A minibinder for a Rhizobium DUF4304 domain-containing protein

The starting design is a 71-residue helical minibinder that rests its second and third helices against a DUF4304 domain-containing protein from an unclassified Rhizobium. All structures and effects described here are computed, not measured.

Target: MTADRDIVLDAVTEEARANGYKPVGKVYFYKEHPEVICVLNLQRSAWGPQHYLNAGVTFTRLATSKRPKFSGLHILWRADSLVLGERKSALSKALDLEVAMNDAERHRAIREETFRHAFAHLAECANEAKSLELAERIGAAVKQAVFAHKETENADSH

Starting design: NDPIDEIMELLKEAGVDFKDEKFKKEVRKQAEDVYDQVKKEEEEEDEDYKFTKEQAKFIVNFILSQLRNQQ

Binder helix 2 runs from the target's W47 loop, across strand residues Y28, N41, Q43 and Y52, to target K69, F70 and S71. Helix 3 lays F62 against target F70, L76, W77 and R78 and reaches the loop around target A140. Each variant is built on and compared with the best design so far. Mutations are always in the binder.

If K29R, F58H and Q66D are made, binding is likely to be better. On helix 2, R29 lies against target W47 as the lysine did. On helix 3, H58 keeps target K143 but leaves L76. D66 still touches target R78 and adds packing and a backbone hydrogen bond at target L82. An acid beside an arginine is a plausible benefit, though no mutation is isolated. All three are carried forward.

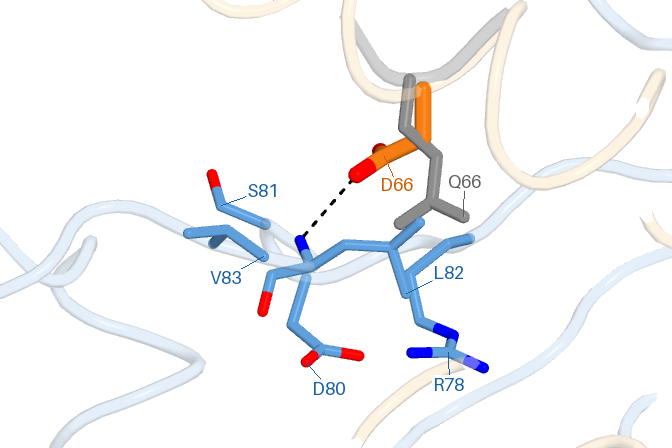
Q66D near target R78 and L82, with the old side chain gray, the new one orange and target residues blue. Dashes in these pictures mark polar contacts in a single prediction; the text counts only contacts that most of the models share.

K22Q, E41L and E42R, all on helix 2, are expected to weaken binding severely. The variant has no reliable pose, so its contacts are unknown. Previously, K22 formed a salt bridge with target E86, E41 hydrogen-bonded to target Y28 and the F70 backbone, and E42 to target S71. Leucine cannot make E41's side-chain bonds, which may contribute.

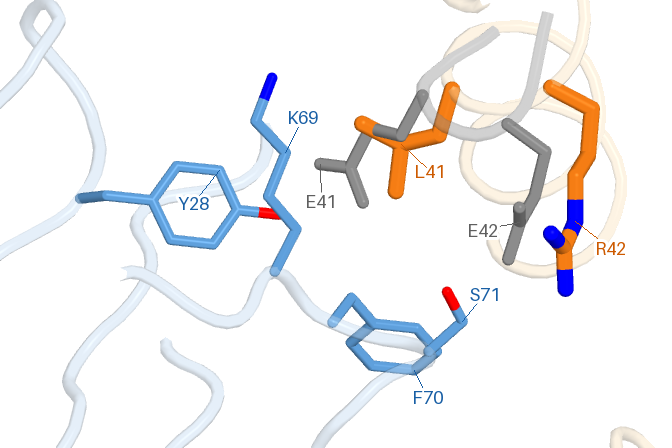
E41L and E42R near target Y28, K69, F70 and S71.

Combining E26K, V34A and H58F is a predicted loss for binding. E26 on helix 2 packed against target V83, which lysine only grazes. A34 still meets target F70, with a smaller side chain. F58 regains target L76, but that extra contact does not rescue the set.

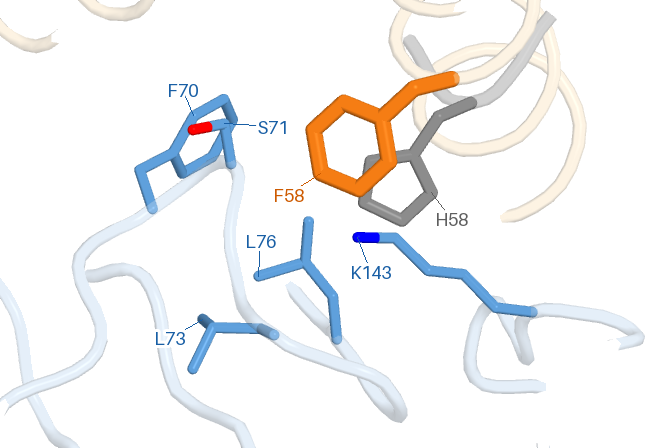
H58F near target L76 and K143.

For the binder, E32K, F62L and N69Q mean worse predicted binding. K32 stays against target W47. Leucine at 62 keeps target F70, L76 and W77 but loses R78, suggesting that the ring's reach matters. Further along helix 3, Q69 loses the asparagine's hydrogen bond to the target I138 backbone.

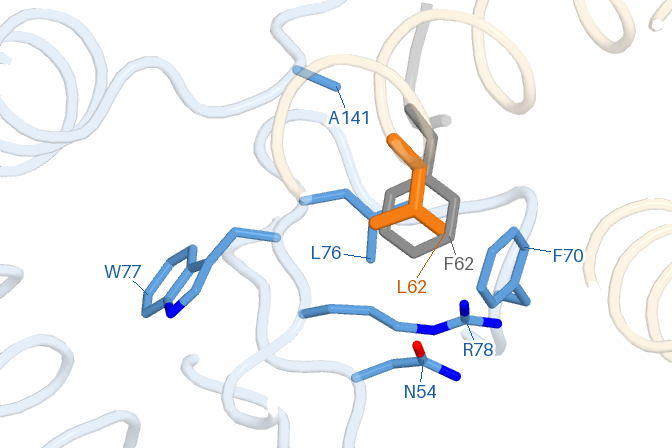
F62L among target F70, L76, W77 and R78.

Modeled next are K12A, K22A and D36R, and they appear to enhance binding. Position 12, on helix 1, has no steady target contact either way. A22 gives up the salt bridge to target E86, which seems dispensable. On helix 2, R36 reaches target A46, where the aspartate had no stable partner. That may explain the gain, although the mutations are not separated. This becomes the best design so far.

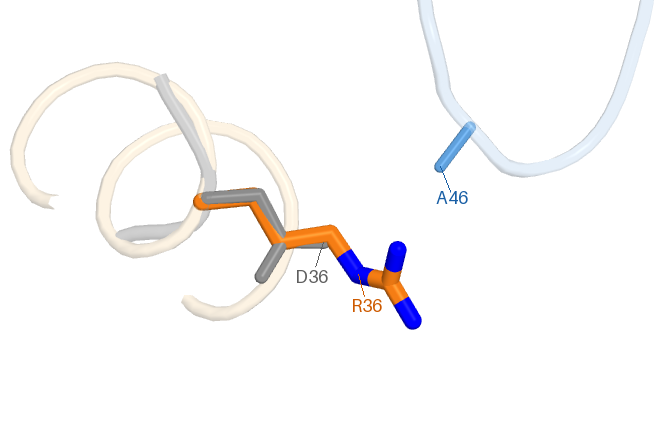
D36R beside target A46.

With D33N, H58F and N69D, binding is likely to be much poorer. D33, in the middle of helix 2, hydrogen-bonded to target S45, Y52 and the A46 backbone. Asparagine keeps the A46 bond but loses both hydroxyls, which probably suit a charged acceptor better. D69 loses the bond to target I138, while F58 adds target L76.

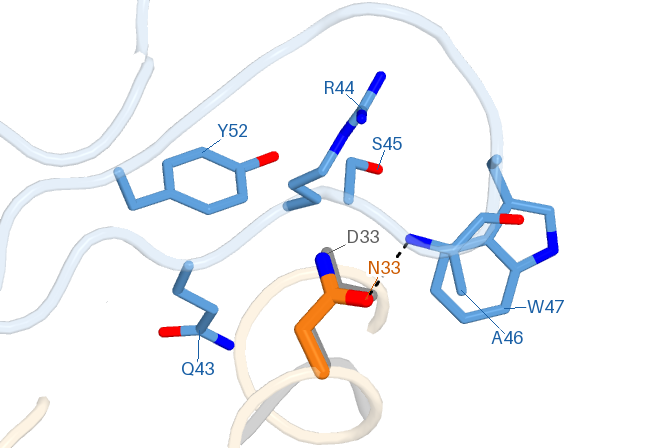
D33N near target S45, A46 and Y52.

E21K, E26K and H58F are expected to weaken binding greatly. Position 21 has no steady target contact before or after. K26 again slips from target V83, F58 adds target F70 and L76, and binder Q30 loses its bond to the target L82 backbone. Two acid-to-lysine swaps may be electrostatically unfavorable, but the contacts do not explain the size of the drop.

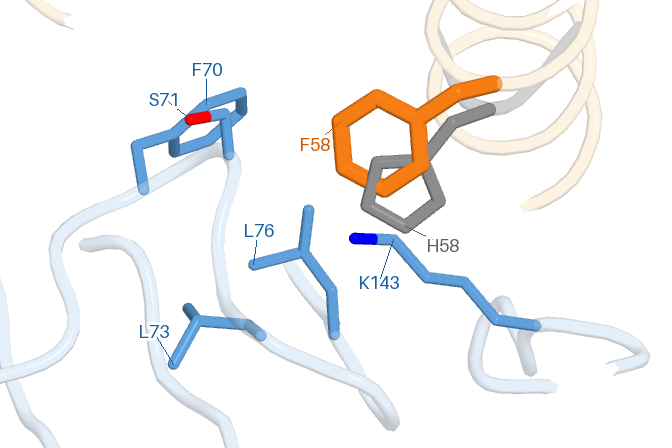
H58F near target F70, L76 and K143.

Together, E26D, Q30M and V38R are a large predicted loss. Q30, on helix 2, hydrogen-bonded to target Y52, R78 and the L82 backbone. Methionine packs against those residues but replaces none of the bonds. The shorter D26 loses target V83, and R38 trades the valine's hydrophobic contact with target F70 for one with S71.

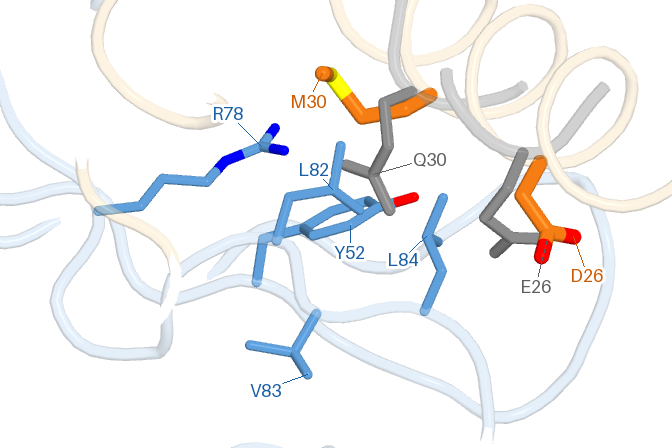
Q30M and E26D near target Y52, R78, L82 and V83.

R29M, Q30F and I63R give a binder predicted to bind far worse. M29 retains target W47. F30 touches only target R78, without the glutamine's hydrogen bonds, and R63 on helix 3 abandons the isoleucine's packing on target L82. Binder D66 also loses its bond to L82, so the hold on this loop appears to loosen.

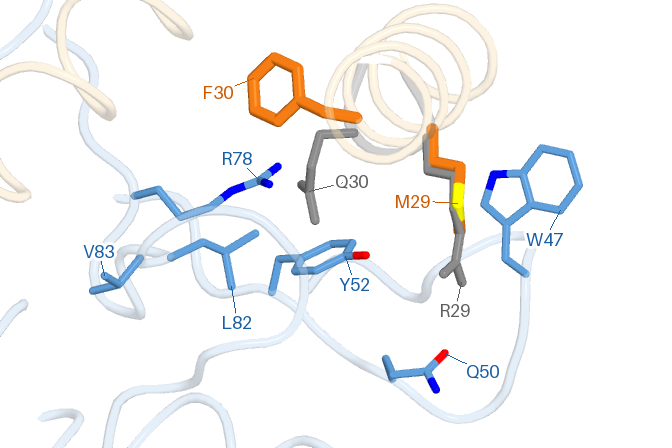
Q30F and R29M near target W47, Y52, R78 and L82.

When E44Q, F62H and L67R are modeled, they appear to impair binding. Neutral Q44 loses the helix 2 salt bridge to target K69. H62 keeps the phenylalanine's neighbors and adds hydrogen bonds to target N54 and R78, while R67 newly touches target L84. These gains may be outweighed by the lost charge pair, the less hydrophobic ring, or binder Q30 losing its bonds to target Y52 and L82.

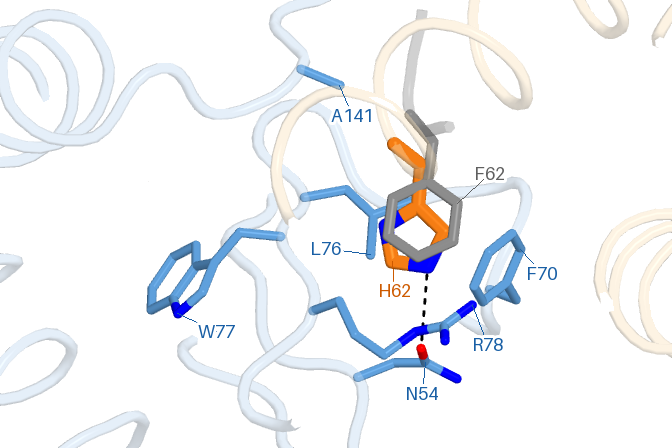
F62H among target N54, F70, L76, W77 and R78.

If D33L, V38D and S65V are made, binding is likely to be far poorer. No dependable pose emerges. Leucine cannot reproduce D33's side-chain hydrogen bonds, and aspartate puts a charge where V38 met target F70. Either could be costly. S65 touched target A141, and the effect of valine there is unknown.

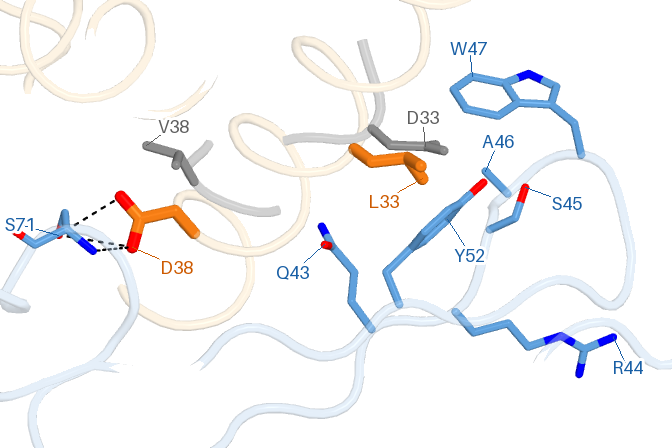
D33L and V38D near target S45, A46, Y52 and S71.

R29V, E32F and Q55E are expected to leave binding about as it is. V29 and F32 both lie against target W47, and F32 adds target A46. On helix 3, E55 keeps the glutamine's hydrogen bond to target S71. The tryptophan seems to accept varied neighbors, but the best design so far stays unchanged.

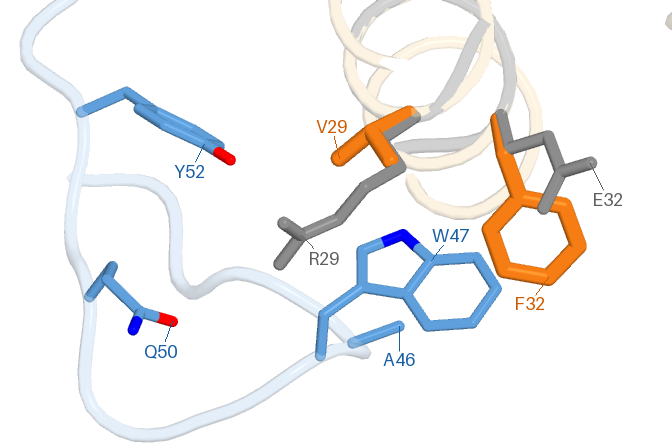
E32F and R29V near target A46 and W47.

The set Q30L, E41Q and D66E is a major predicted loss. L30 keeps only its packing on target L82, another sign that this position needs a polar group. Q41 retains its bonds to target Y28 and F70 and adds S71, but leaves K69. The longer E66 bonds to the backbone of target R78 instead of L82.

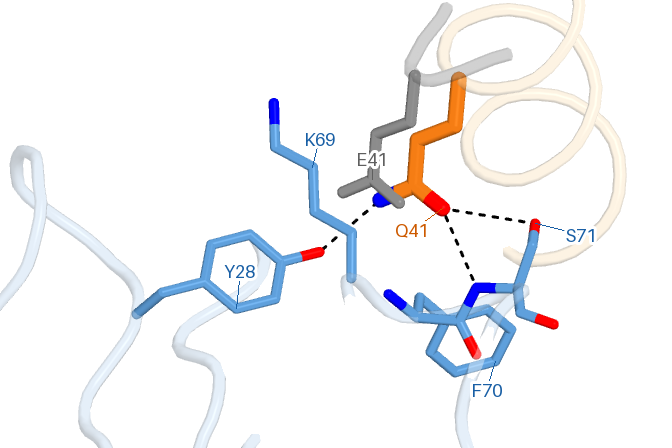
E41Q near target Y28, K69, F70 and S71.

Carrying N61L, F62N and Q70Y, the binder is predicted to bind much worse. Position 61 only brushes target A141 either way. N62 loses target W77 and R78, probably leaving the site underfilled. Near the end of helix 3, Y70 meets target R87, giving up the glutamine's bond to the target V83 backbone and its packing on L84.

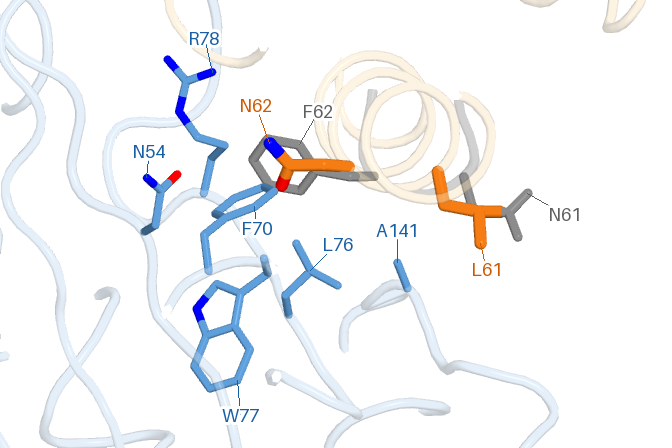
F62N and N61L near target F70, L76, W77, R78 and A141.

In the model, R29V, D33Q and D66K appear to impair binding sharply. This time V29 makes no steady contact. Q33 keeps its bonds to target S45 and A46 but loses the one to Y52. K66 shifts its backbone bond from target L82 to R78, placing a positive charge beside that arginine. R29V was tolerated earlier, so the two lost aspartates are the likelier cause.

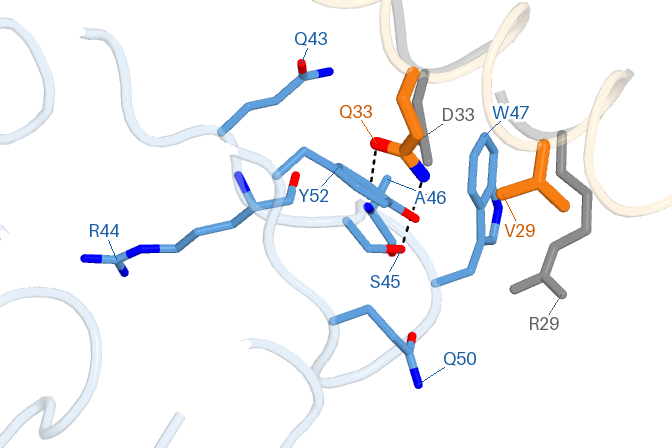
D33Q and R29V near target S45, A46, W47 and Y52.

With E32A, D33S and Q70M, binding is likely to be much poorer. A32 no longer reaches target W47. The short S33 bonds to target Q43 in place of S45, A46 and Y52. M70 packs on target L82 but drops the bond to the V83 backbone. Much of the polar anchoring is thus lost.

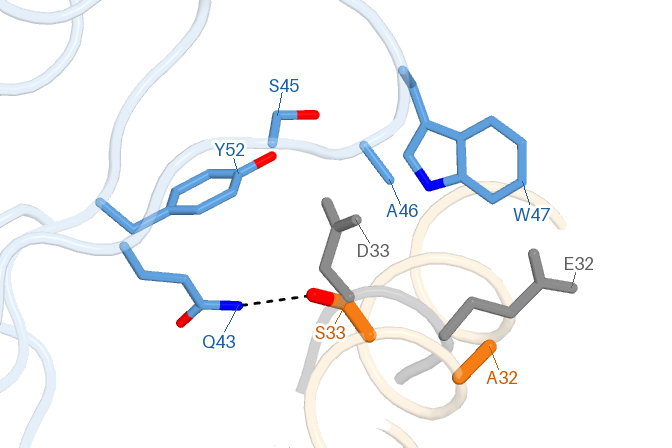
D33S and E32A near target Q43, S45, W47 and Y52.

Q30S, Q37S and E42K are expected to weaken binding. S30 keeps a hydrogen bond to target R78 but loses Y52 and L82. S37 bonds to target Q43 instead of Y28 and N41, and K42 loses the glutamate's bond to target S71. Serine is polar but seems too short to link these partners as glutamine does.

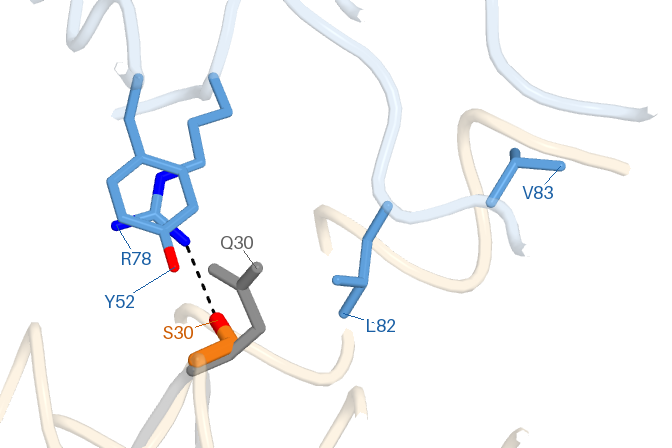
Q30S near target Y52, R78 and L82.

The best design overall carries K12A, K22A, K29R, D36R, F58H and Q66D. It is predicted to bind better than the start, and its modeled interface is confident.

Final design: NDPIDEIMELLAEAGVDFKDEAFKKEVRRQAEDVYRQVKKEEEEEDEDYKFTKEQAKHIVNFILSDLRNQQ

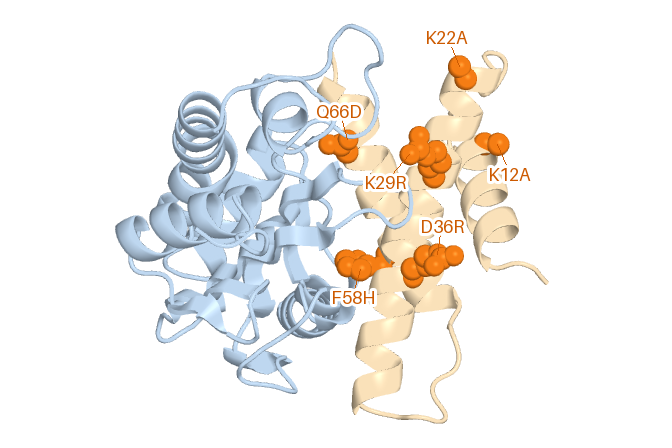
The final complex, with the target pale blue, the binder pale orange and side chains that differ from the start as orange spheres.

The predictions favor a binder whose helix 2 presents polar side chains of the right length: Q30 for target Y52, R78 and L82, D33 for target S45, A46 and Y52, and Q37 for target Y28 and N41. They also favor glutamates at 41, 42 and 44, facing the target's K69 to S71 stretch. Hydrophobic packing comes from binder V34 and V38 on target F70, I63 on target L82, and the phenylalanine ring at 62 among target F70, L76, W77 and R78. Binder D66, N69 and Q70 supply bonds to the target backbone. R36 and H58 accompany predicted gains, while binder positions 29 and 32 can vary beside target W47.

The changes to avoid are hydrophobic residues at binder position 30, replacements for D33, smaller or more polar residues at 62, charges at 38, and lysine at 26 or 66. Because the mutations come in groups, each preference is an inference, best supported at 30, 33 and 62, where several different substitutions all accompany predicted losses.